# Fitting an antibody to a DUF1579 protein

A phenylalanine sits among the polar and charged side chains of a β-strand surface on our target, a DUF1579 domain-containing protein from Hyphomicrobiales. The binder facing it is an antibody Fv. All structures and binding effects described here come from computation, not from experiment.

Target sequence: MDLYGWLVGSWEMQTVRHLDDGTTEESTGEIHFGWVLEGRAIQDIWIRPKRPAPSTMYGTTLRIFDPGIGGWHIIWSDPLNQDYSRQIGRAEGKDIVQVGEDSRGLKARWRFTEITADSFHWIGEERPSDSDPWQITYEHFARRTGP

Starting design: VH: EVQLVESGGGLIQPGGSLRLSCVVSGFNVSSYYISWIRQAPGKGLEWVSVIGYGDKTLYADSVKGRFTISRDSSQNTLYLQMNSLRAEDTAVYYCARLLIFELAWGQGTLVTVSS VL: DIQMTQSPSPLSASVGDRVTITCQASQDIEINLNWYQQKPGKAPKLLIHDASTLAAGVPSRFSGSGSGTDFTFTISSLQPEDIATYYCQQNFRTRYTFGGGTKVEIK

In silico complex, binder last:
Amino acid sequence: MDLYGWLVGSWEMQTVRHLDDGTTEESTGEIHFGWVLEGRAIQDIWIRPKRPAPSTMYGTTLRIFDPGIGGWHIIWSDPLNQDYSRQIGRAEGKDIVQVGEDSRGLKARWRFTEITADSFHWIGEERPSDSDPWQITYEHFARRTGP
Amino acid sequence: EVQLVESGGGLIQPGGSLRLSCVVSGFNVSSYYISWIRQAPGKGLEWVSVIGYGDKTLYADSVKGRFTISRDSSQNTLYLQMNSLRAEDTAVYYCARLLIFELAWGQGTLVTVSS
Amino acid sequence: DIQMTQSPSPLSASVGDRVTITCQASQDIEINLNWYQQKPGKAPKLLIHDASTLAAGVPSRFSGSGSGTDFTFTISSLQPEDIATYYCQQNFRTRYTFGGGTKVEIK
């Protein structure tokens, strides 16, 4: 029920984008989490790069627990890029794993790892089919900046 | 507190090999991107190599094929294996965390390649 | 690789002068630019990251600005302890690169 409640507050992030040639691109960001729907959901506002730089991504994720499936519905929306996706989130040991498809139909897996009260390492991966290996696309290294 | 401490520098002849170590504390060596940066005497800073997620590595063209970056999380240590050393590899070598919030540099270790 | 072109090099100024150093990237690096101070025999010291953010404990006479390809580092009133070589560095894309450095001297 409260798988994501530790996220409430403000965070700064450093993003690593993995490119096809094996190099990486980096940017900064900020994300802010709060309870909504009278505690039935957690929502974030995710802004990249970190303000005051002009945003290239400005979106929101809504995370809603569904006791019928024992997991969380995850609904991402980024109107700047017209990027929308759905995932299902569940605990996996000390980690949180979120699985679904991106807007192109590729399998996507988003993980919160190395979680502490004030930090986490987020890993985004994709694959064309269940028989293909996961390929890293993005990482976010986060540090809490406020309640 | 984040700290990085290099060691293993010294005098070596051209064609020789040397292994540098960087012991890190205050963070897990495997959780972050960590680079080697070098500075030849009287010259500017040059990035040498980085190791990141899944132990993926990248190298500057000037060292590719001769140098190998690696890390050992059980000892919290980063390494640079330097083979086929040349006079132009003479430099102070720094390990540095350049990607993550608290950017940090070690004190450097001197490698001198001469006959 | 992203080339970083730094100017002037070298630079002589008097105590109290406003000192300006520029750095130009060969492609758009957003705000992913660091400024370092290096004194002889010492490791580089981070002064500014993300183009304009002062590192902890760095005096307010140091500042940075810019985005995209053109970046500026300023010392508002040069002090004797500011004699050093200053480097810009892009951390936008591996393989990271540095400017050639600007040695600041008191005339």

Residues are numbered sequentially along each chain, without an antibody numbering scheme. That phenylalanine is target F141. At the start, the heavy chain covers it and nearby Q14, E139 and R143, while light-chain CDR-L3 runs alongside target T23 to E26. Each mutant is compared with the baseline, the best design up to that point.

## Heavy-chain L99V / light-chain Y96R

What follows from a shorter side chain in CDR-H3 and a positive charge in CDR-L3? The mutant ranks far worse.

In the baseline, heavy-chain L99 rests against target V16 and E26, with a backbone hydrogen bond to Q14, and light-chain Y96 hydrogen-bonds to E26. Arginine might seem a natural partner for that glutamate, but the mutant cannot be placed reliably on the target. Either substitution could be responsible.

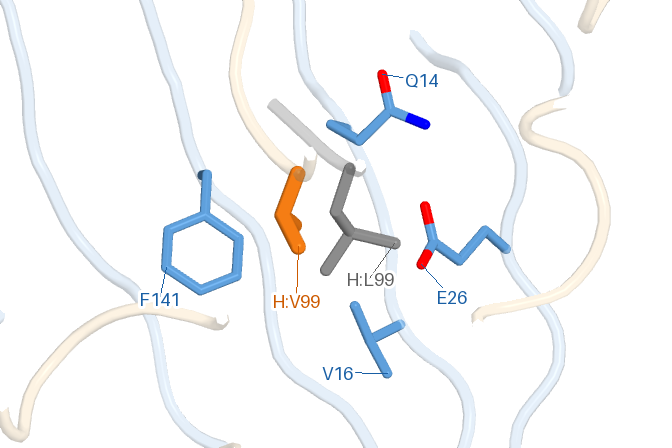
Heavy-chain L99V near target Q14, V16, E26 and F141, with the old side chain gray, the new one orange and target residues blue. Dashes in these pictures mark polar contacts in a single prediction; the text goes by what most predictions agree on, which may be fewer bonds.

## Light-chain D50S/R93T

How does the design respond when CDR-L2 and CDR-L3 each trade a charge for a hydroxyl? Predicted binding diminishes sharply.

Light-chain position 50 only grazes target T28 either way. Light-chain R93, however, lies against target L19 and E25, hydrogen-bonds to T23 and forms a salt bridge with D21. Threonine keeps none of this, and neighboring light-chain T94 loses its bonds to the backbone of target T24. Losing the arginine is the likelier cause.

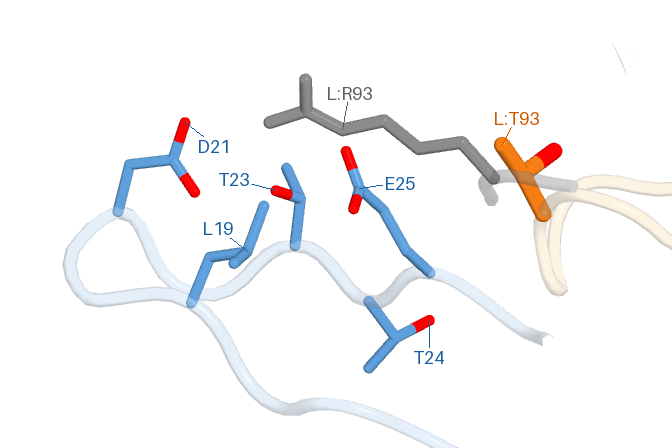
Light-chain R93T beside target L19, D21, T23, T24 and E25.

## Heavy-chain F101L / light-chain F92Y

What about removing a ring from CDR-H3 and adding a hydroxyl to CDR-L3? This pair is predicted to be harmful.

Heavy-chain F101 spans target E12 to Q14 and F141 to R143. Leucine keeps the first stretch but retains only a backbone hydrogen bond to R143 in the second. Light-chain Y92 gains a hydrogen bond to target E25, while light-chain R93 loses its salt bridge to D21. The losses seem to outweigh the new bonds.

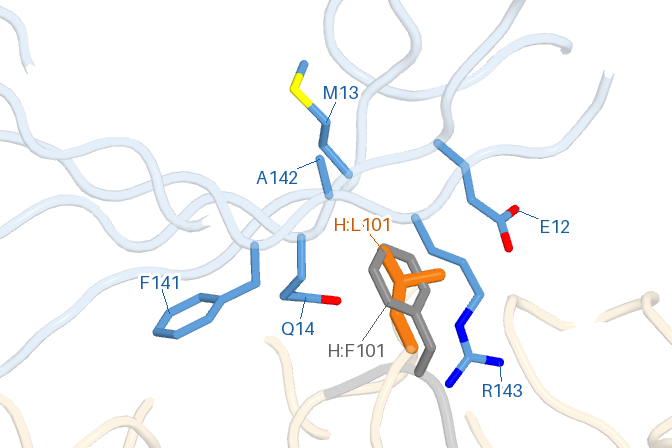
Heavy-chain F101L among target E12, M13, Q14, F141, A142 and R143.

## Heavy-chain L58P / light-chain R93F

How do a proline in CDR-H2 and a phenylalanine in CDR-L3 fare? They rank much worse, and no dependable complex emerges.

Heavy-chain L58 normally leans on target G22 and T23, and proline may distort the backbone that holds it there. Phenylalanine at light-chain 93 cannot supply the charge that complements target D21. Both explanations are plausible, and this mutant cannot separate them.

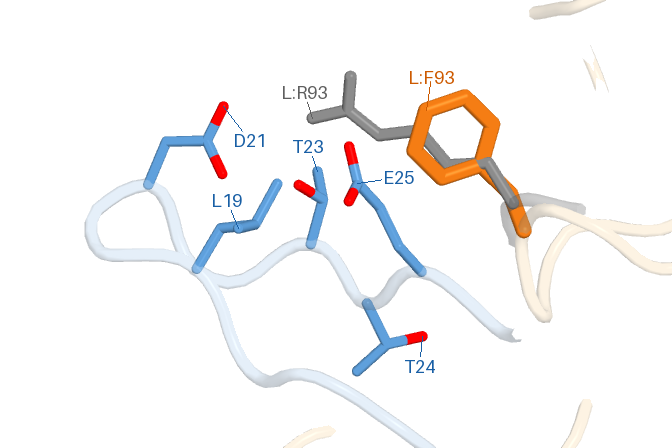
Light-chain R93F near target L19, D21, T23, T24 and E25.

## Heavy-chain Y32W/E102F

What happens when CDR-H1 and CDR-H3 both gain aromatic bulk? The combination is predicted to boost binding and becomes the baseline.

Heavy-chain Y32 has no lasting contact with the target, whereas tryptophan reaches F141. Heavy-chain F102 gives up the glutamate's salt bridge with target R143 but lies across F141, A142 and R143. Heavy-chain L99 now meets F141 too. Burying this ring may be worth more than an exposed ion pair, for which water competes.

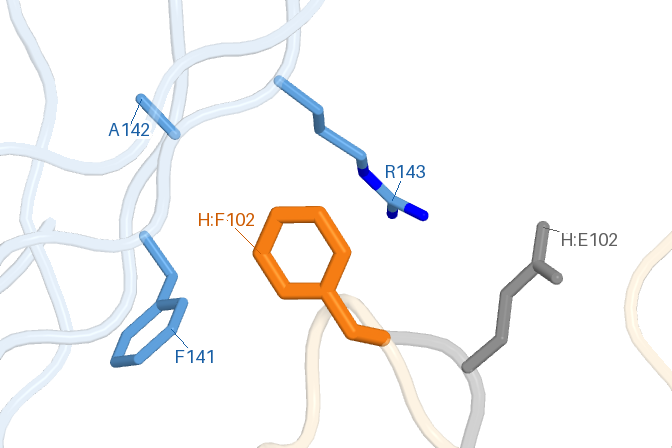
Heavy-chain E102F beside target F141, A142 and R143.

## Heavy-chain L99N

Does it matter if this CDR-H3 leucine becomes a polar residue of similar size? The substitution is predicted to be very harmful, so the baseline stands.

Leucine sits snugly against target Q14 and F141, while asparagine only brushes them. An amide is costly to strip of water and probably makes a poor neighbor for the ring.

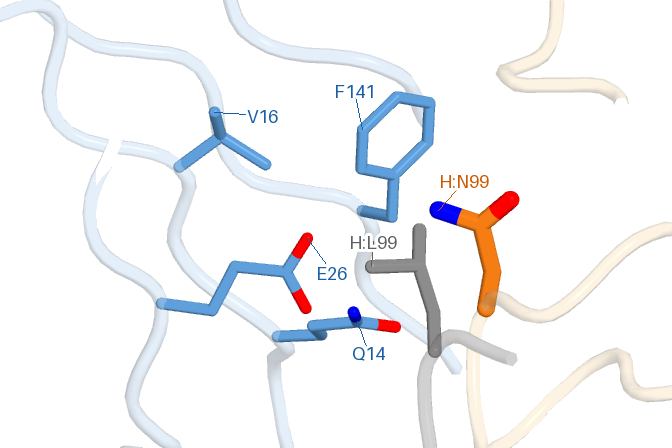
Heavy-chain L99N near target Q14, V16, E26 and F141.

## Heavy-chain F102P

What does proline do at this CDR-H3 position? It ranks far below the baseline.

The contacts with target F141, A142 and R143 disappear and the binder shifts. Heavy-chain I100 also loses a backbone hydrogen bond to target Q14, and heavy-chain F101 leaves E12. Both the missing aromatic surface and proline's constrained backbone could contribute.

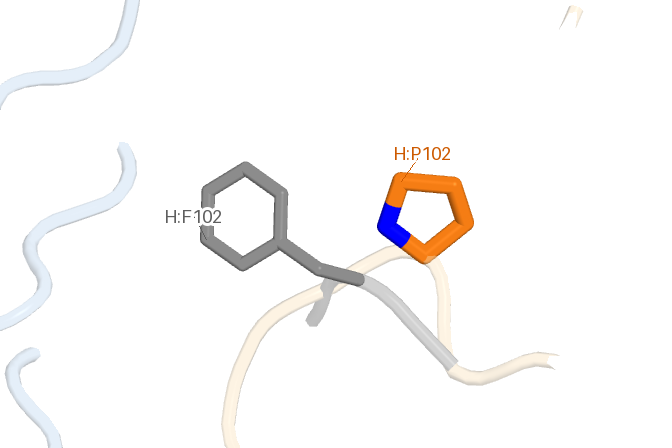
Heavy-chain F102P, with the old binder laid onto the new pose and no target residue close enough to draw.

## Heavy-chain F102E

And if the original glutamate returns, with heavy-chain W32 still in place? Predicted binding falls steeply.

Glutamate only skims target R143, without restoring the salt bridge, and leaves F141 and A142. Heavy-chain I100 again loses its bond to target Q14. This reversal isolates heavy-chain F102 as important to the baseline, probably for its broad nonpolar face. What the tryptophan adds remains unresolved.

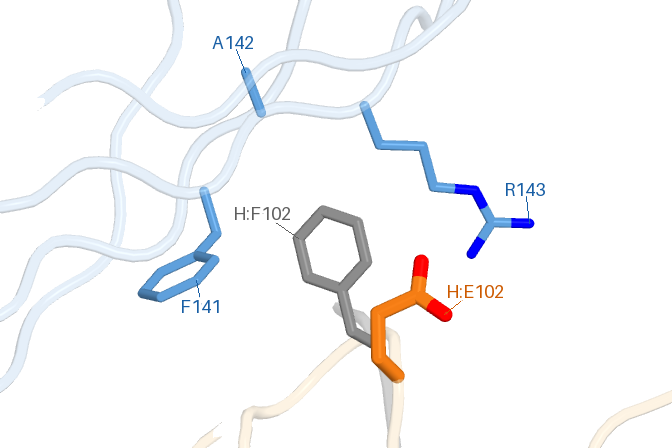
Heavy-chain F102E beside target F141, A142 and R143.

## Heavy-chain L99V / light-chain Y96A

How does valine in CDR-H3 fare when its CDR-L3 partner is alanine? The mutant ranks far worse and has no trustworthy binding arrangement.

Valine has less reach toward target Q14 and F141 than leucine, and alanine offers neither the ring nor the hydroxyl that meet target E26. Since both mutants carrying this valine also remove the tyrosine, the blame remains undivided.

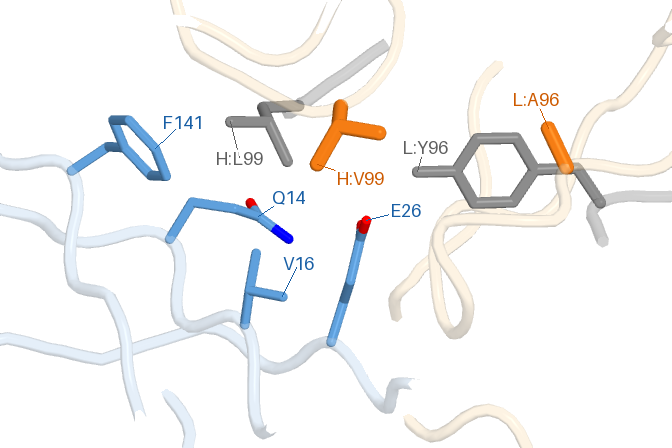
Heavy-chain L99V / light-chain Y96A, with target Q14, V16, E26 and F141.

## Heavy-chain Y33H/I100V

What comes of trimming a residue in each of CDR-H1 and CDR-H3? The pair is predicted to be helpful, and both substitutions carry forward.

Heavy-chain H33 preserves the tyrosine's packing against target V16, E139 and F141 and its hydrogen bond to E139, but drops the bond to H18. Heavy-chain V100 engages target Q14 and T28 more loosely than isoleucine, while heavy-chain F102 gains contact with Q14. Smaller side chains may let the loops settle, but the contacts do not clearly explain the gain or assign it to either substitution.

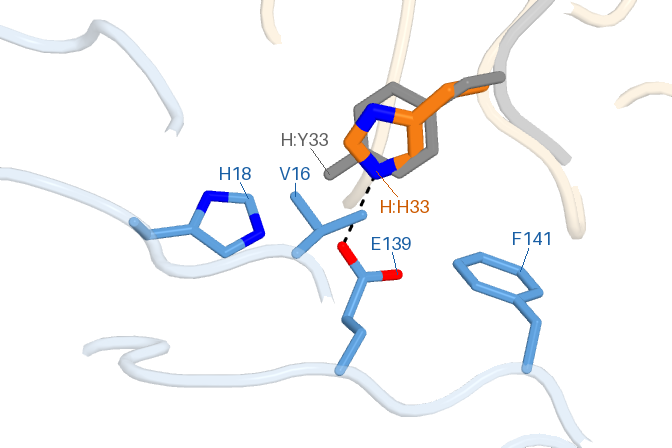
Heavy-chain Y33H among target V16, H18, E139 and F141.

## Heavy-chain K56R / light-chain T94S

Do conservative swaps in CDR-H2 and CDR-L3 make a difference? They are predicted to be harmless, ranking about level with the baseline, which is retained.

Heavy-chain position 56 stays at the fringe, near target H18. Light-chain S94 keeps threonine's hydrogen bonds to the backbone of target T24, though the side-chain bond gives way to simple packing. The backbone pairing may be what counts here.

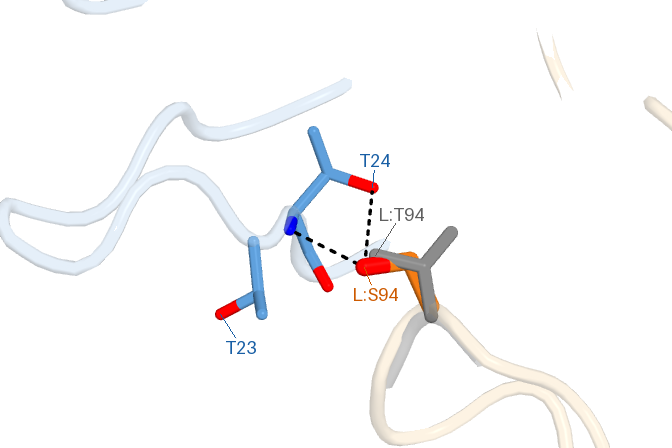
Light-chain T94S beside target T23 and T24.

## Heavy-chain N28Y/L99F

What is the effect of further rings in CDR-H1 and CDR-H3? This mutant ranks worse.

Heavy-chain Y28 settles against target E114, which asparagine hardly reaches. Heavy-chain F99 adds target V16 to leucine's contacts with Q14, E26 and F141, while light-chain R93 slips off target L19. Crowding is possible, but the contacts leave the decline unexplained. Touching more of the target does not guarantee a better ranking.

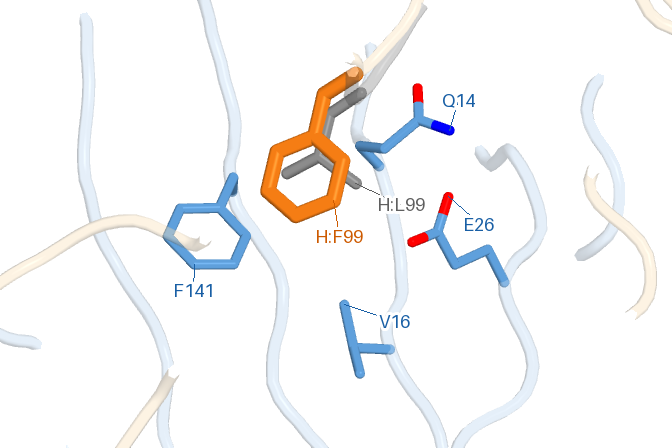
Heavy-chain L99F among target Q14, V16, E26 and F141.

## Heavy-chain H33R / light-chain T94I

What about arginine in CDR-H1 together with isoleucine in CDR-L3? The pair is predicted to be severely harmful, leaving no credible docked structure.

Arginine could in principle pair with target E139, but may fit poorly against V16 and F141, where tyrosine and histidine both lie. Isoleucine removes the hydroxyl that threonine and serine offer beside target T24. Either could upset the fit.

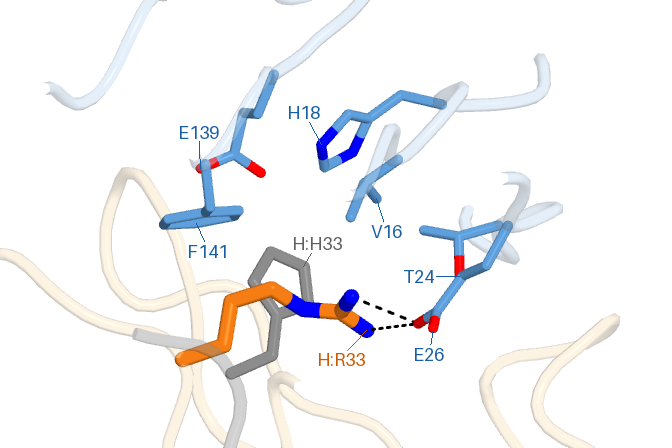
Heavy-chain H33R near target V16, H18, E139 and F141.

## Heavy-chain F101M

How does a flexible side chain compare with the ring at this CDR-H3 position? Methionine is predicted to boost binding and joins the baseline.

Both residues contact target E12, M13, Q14, T28 and K50, with backbone hydrogen bonds to Q14 and R143. The one new contact is between heavy-chain L99 and target V16. Unbranched methionine may adapt to this surface better than phenylalanine or leucine, though leucine appears only in a double mutant and the contacts alone say little.

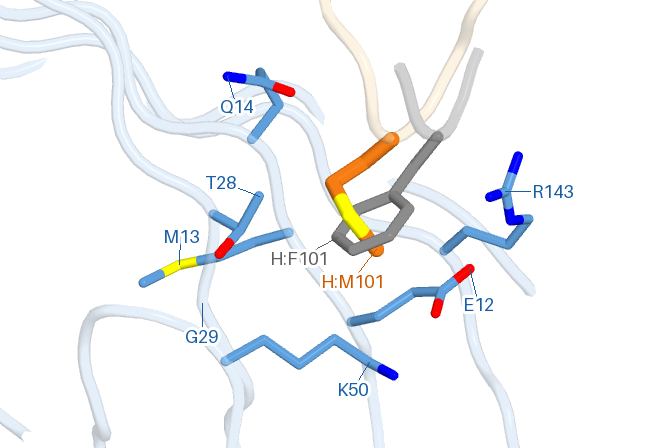
Heavy-chain F101M among target E12, M13, Q14, T28, K50 and R143.

## Light-chain Y96L

What happens when this CDR-L3 tyrosine alone becomes leucine? Binding is predicted to diminish, and the baseline holds.

Leucine loses both the packing and the hydrogen bond with target E26. Light-chain N91 picks up a bond to that glutamate, but light-chain R93 loses its salt bridge to target D21, and heavy-chain M101 leaves target M13 and K50. The tyrosine thus seems to steady the wider interface.

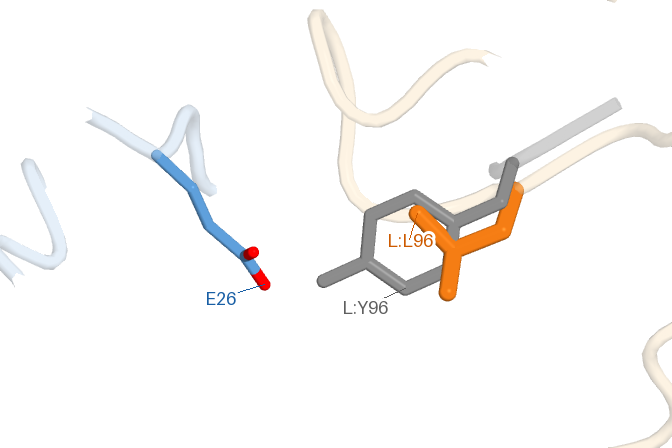
Light-chain Y96L beside target E26.

## What this target wants from a binder

The best design carries heavy-chain Y32W/Y33H/I100V/F101M/E102F with the original light chain. It ranks far better than the start, and its interface is predicted with confidence.

Final design: VH: EVQLVESGGGLIQPGGSLRLSCVVSGFNVSSWHISWIRQAPGKGLEWVSVIGYGDKTLYADSVKGRFTISRDSSQNTLYLQMNSLRAEDTAVYYCARLLVMFLAWGQGTLVTVSS VL: DIQMTQSPSPLSASVGDRVTITCQASQDIEINLNWYQQKPGKAPKLLIHDASTLAAGVPSRFSGSGSGTDFTFTISSLQPEDIATYYCQQNFRTRYTFGGGTKVEIK

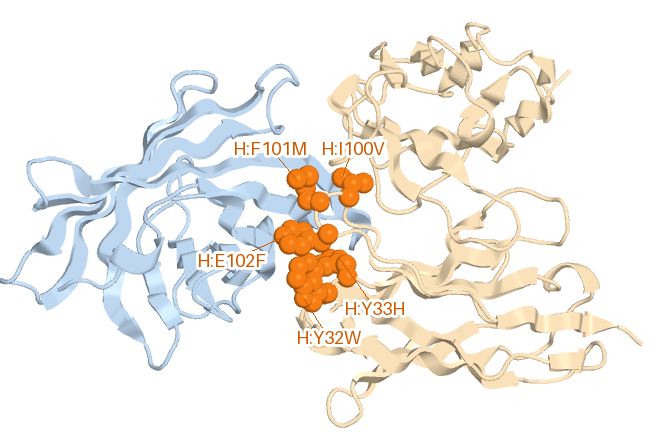
The whole final complex, with the target pale blue, the binder pale orange and side chains that differ from the start as orange spheres.

The predictions favor nonpolar cover around target F141. Single substitutions support heavy-chain F102 and L99 there, and flexible M101 along target E12 to Q14. Heavy-chain W32, H33 and V100 are supported only as members of pairs, with H33 providing a compact ring that hydrogen-bonds to target E139.

Along target D21 to E26, the predictions favor polar partners on the light chain: Y96 for E26 and, less directly shown, R93 for the acidic D21 and E25 and a small hydroxyl residue at 94, whose backbone pairs with T24.

They disfavor glutamate or proline at heavy-chain 102, asparagine at heavy-chain 99 and leucine at light-chain 96. Double mutants also counsel caution about resizing heavy-chain L99, removing light-chain R93, or introducing arginine simply because a target glutamate is nearby.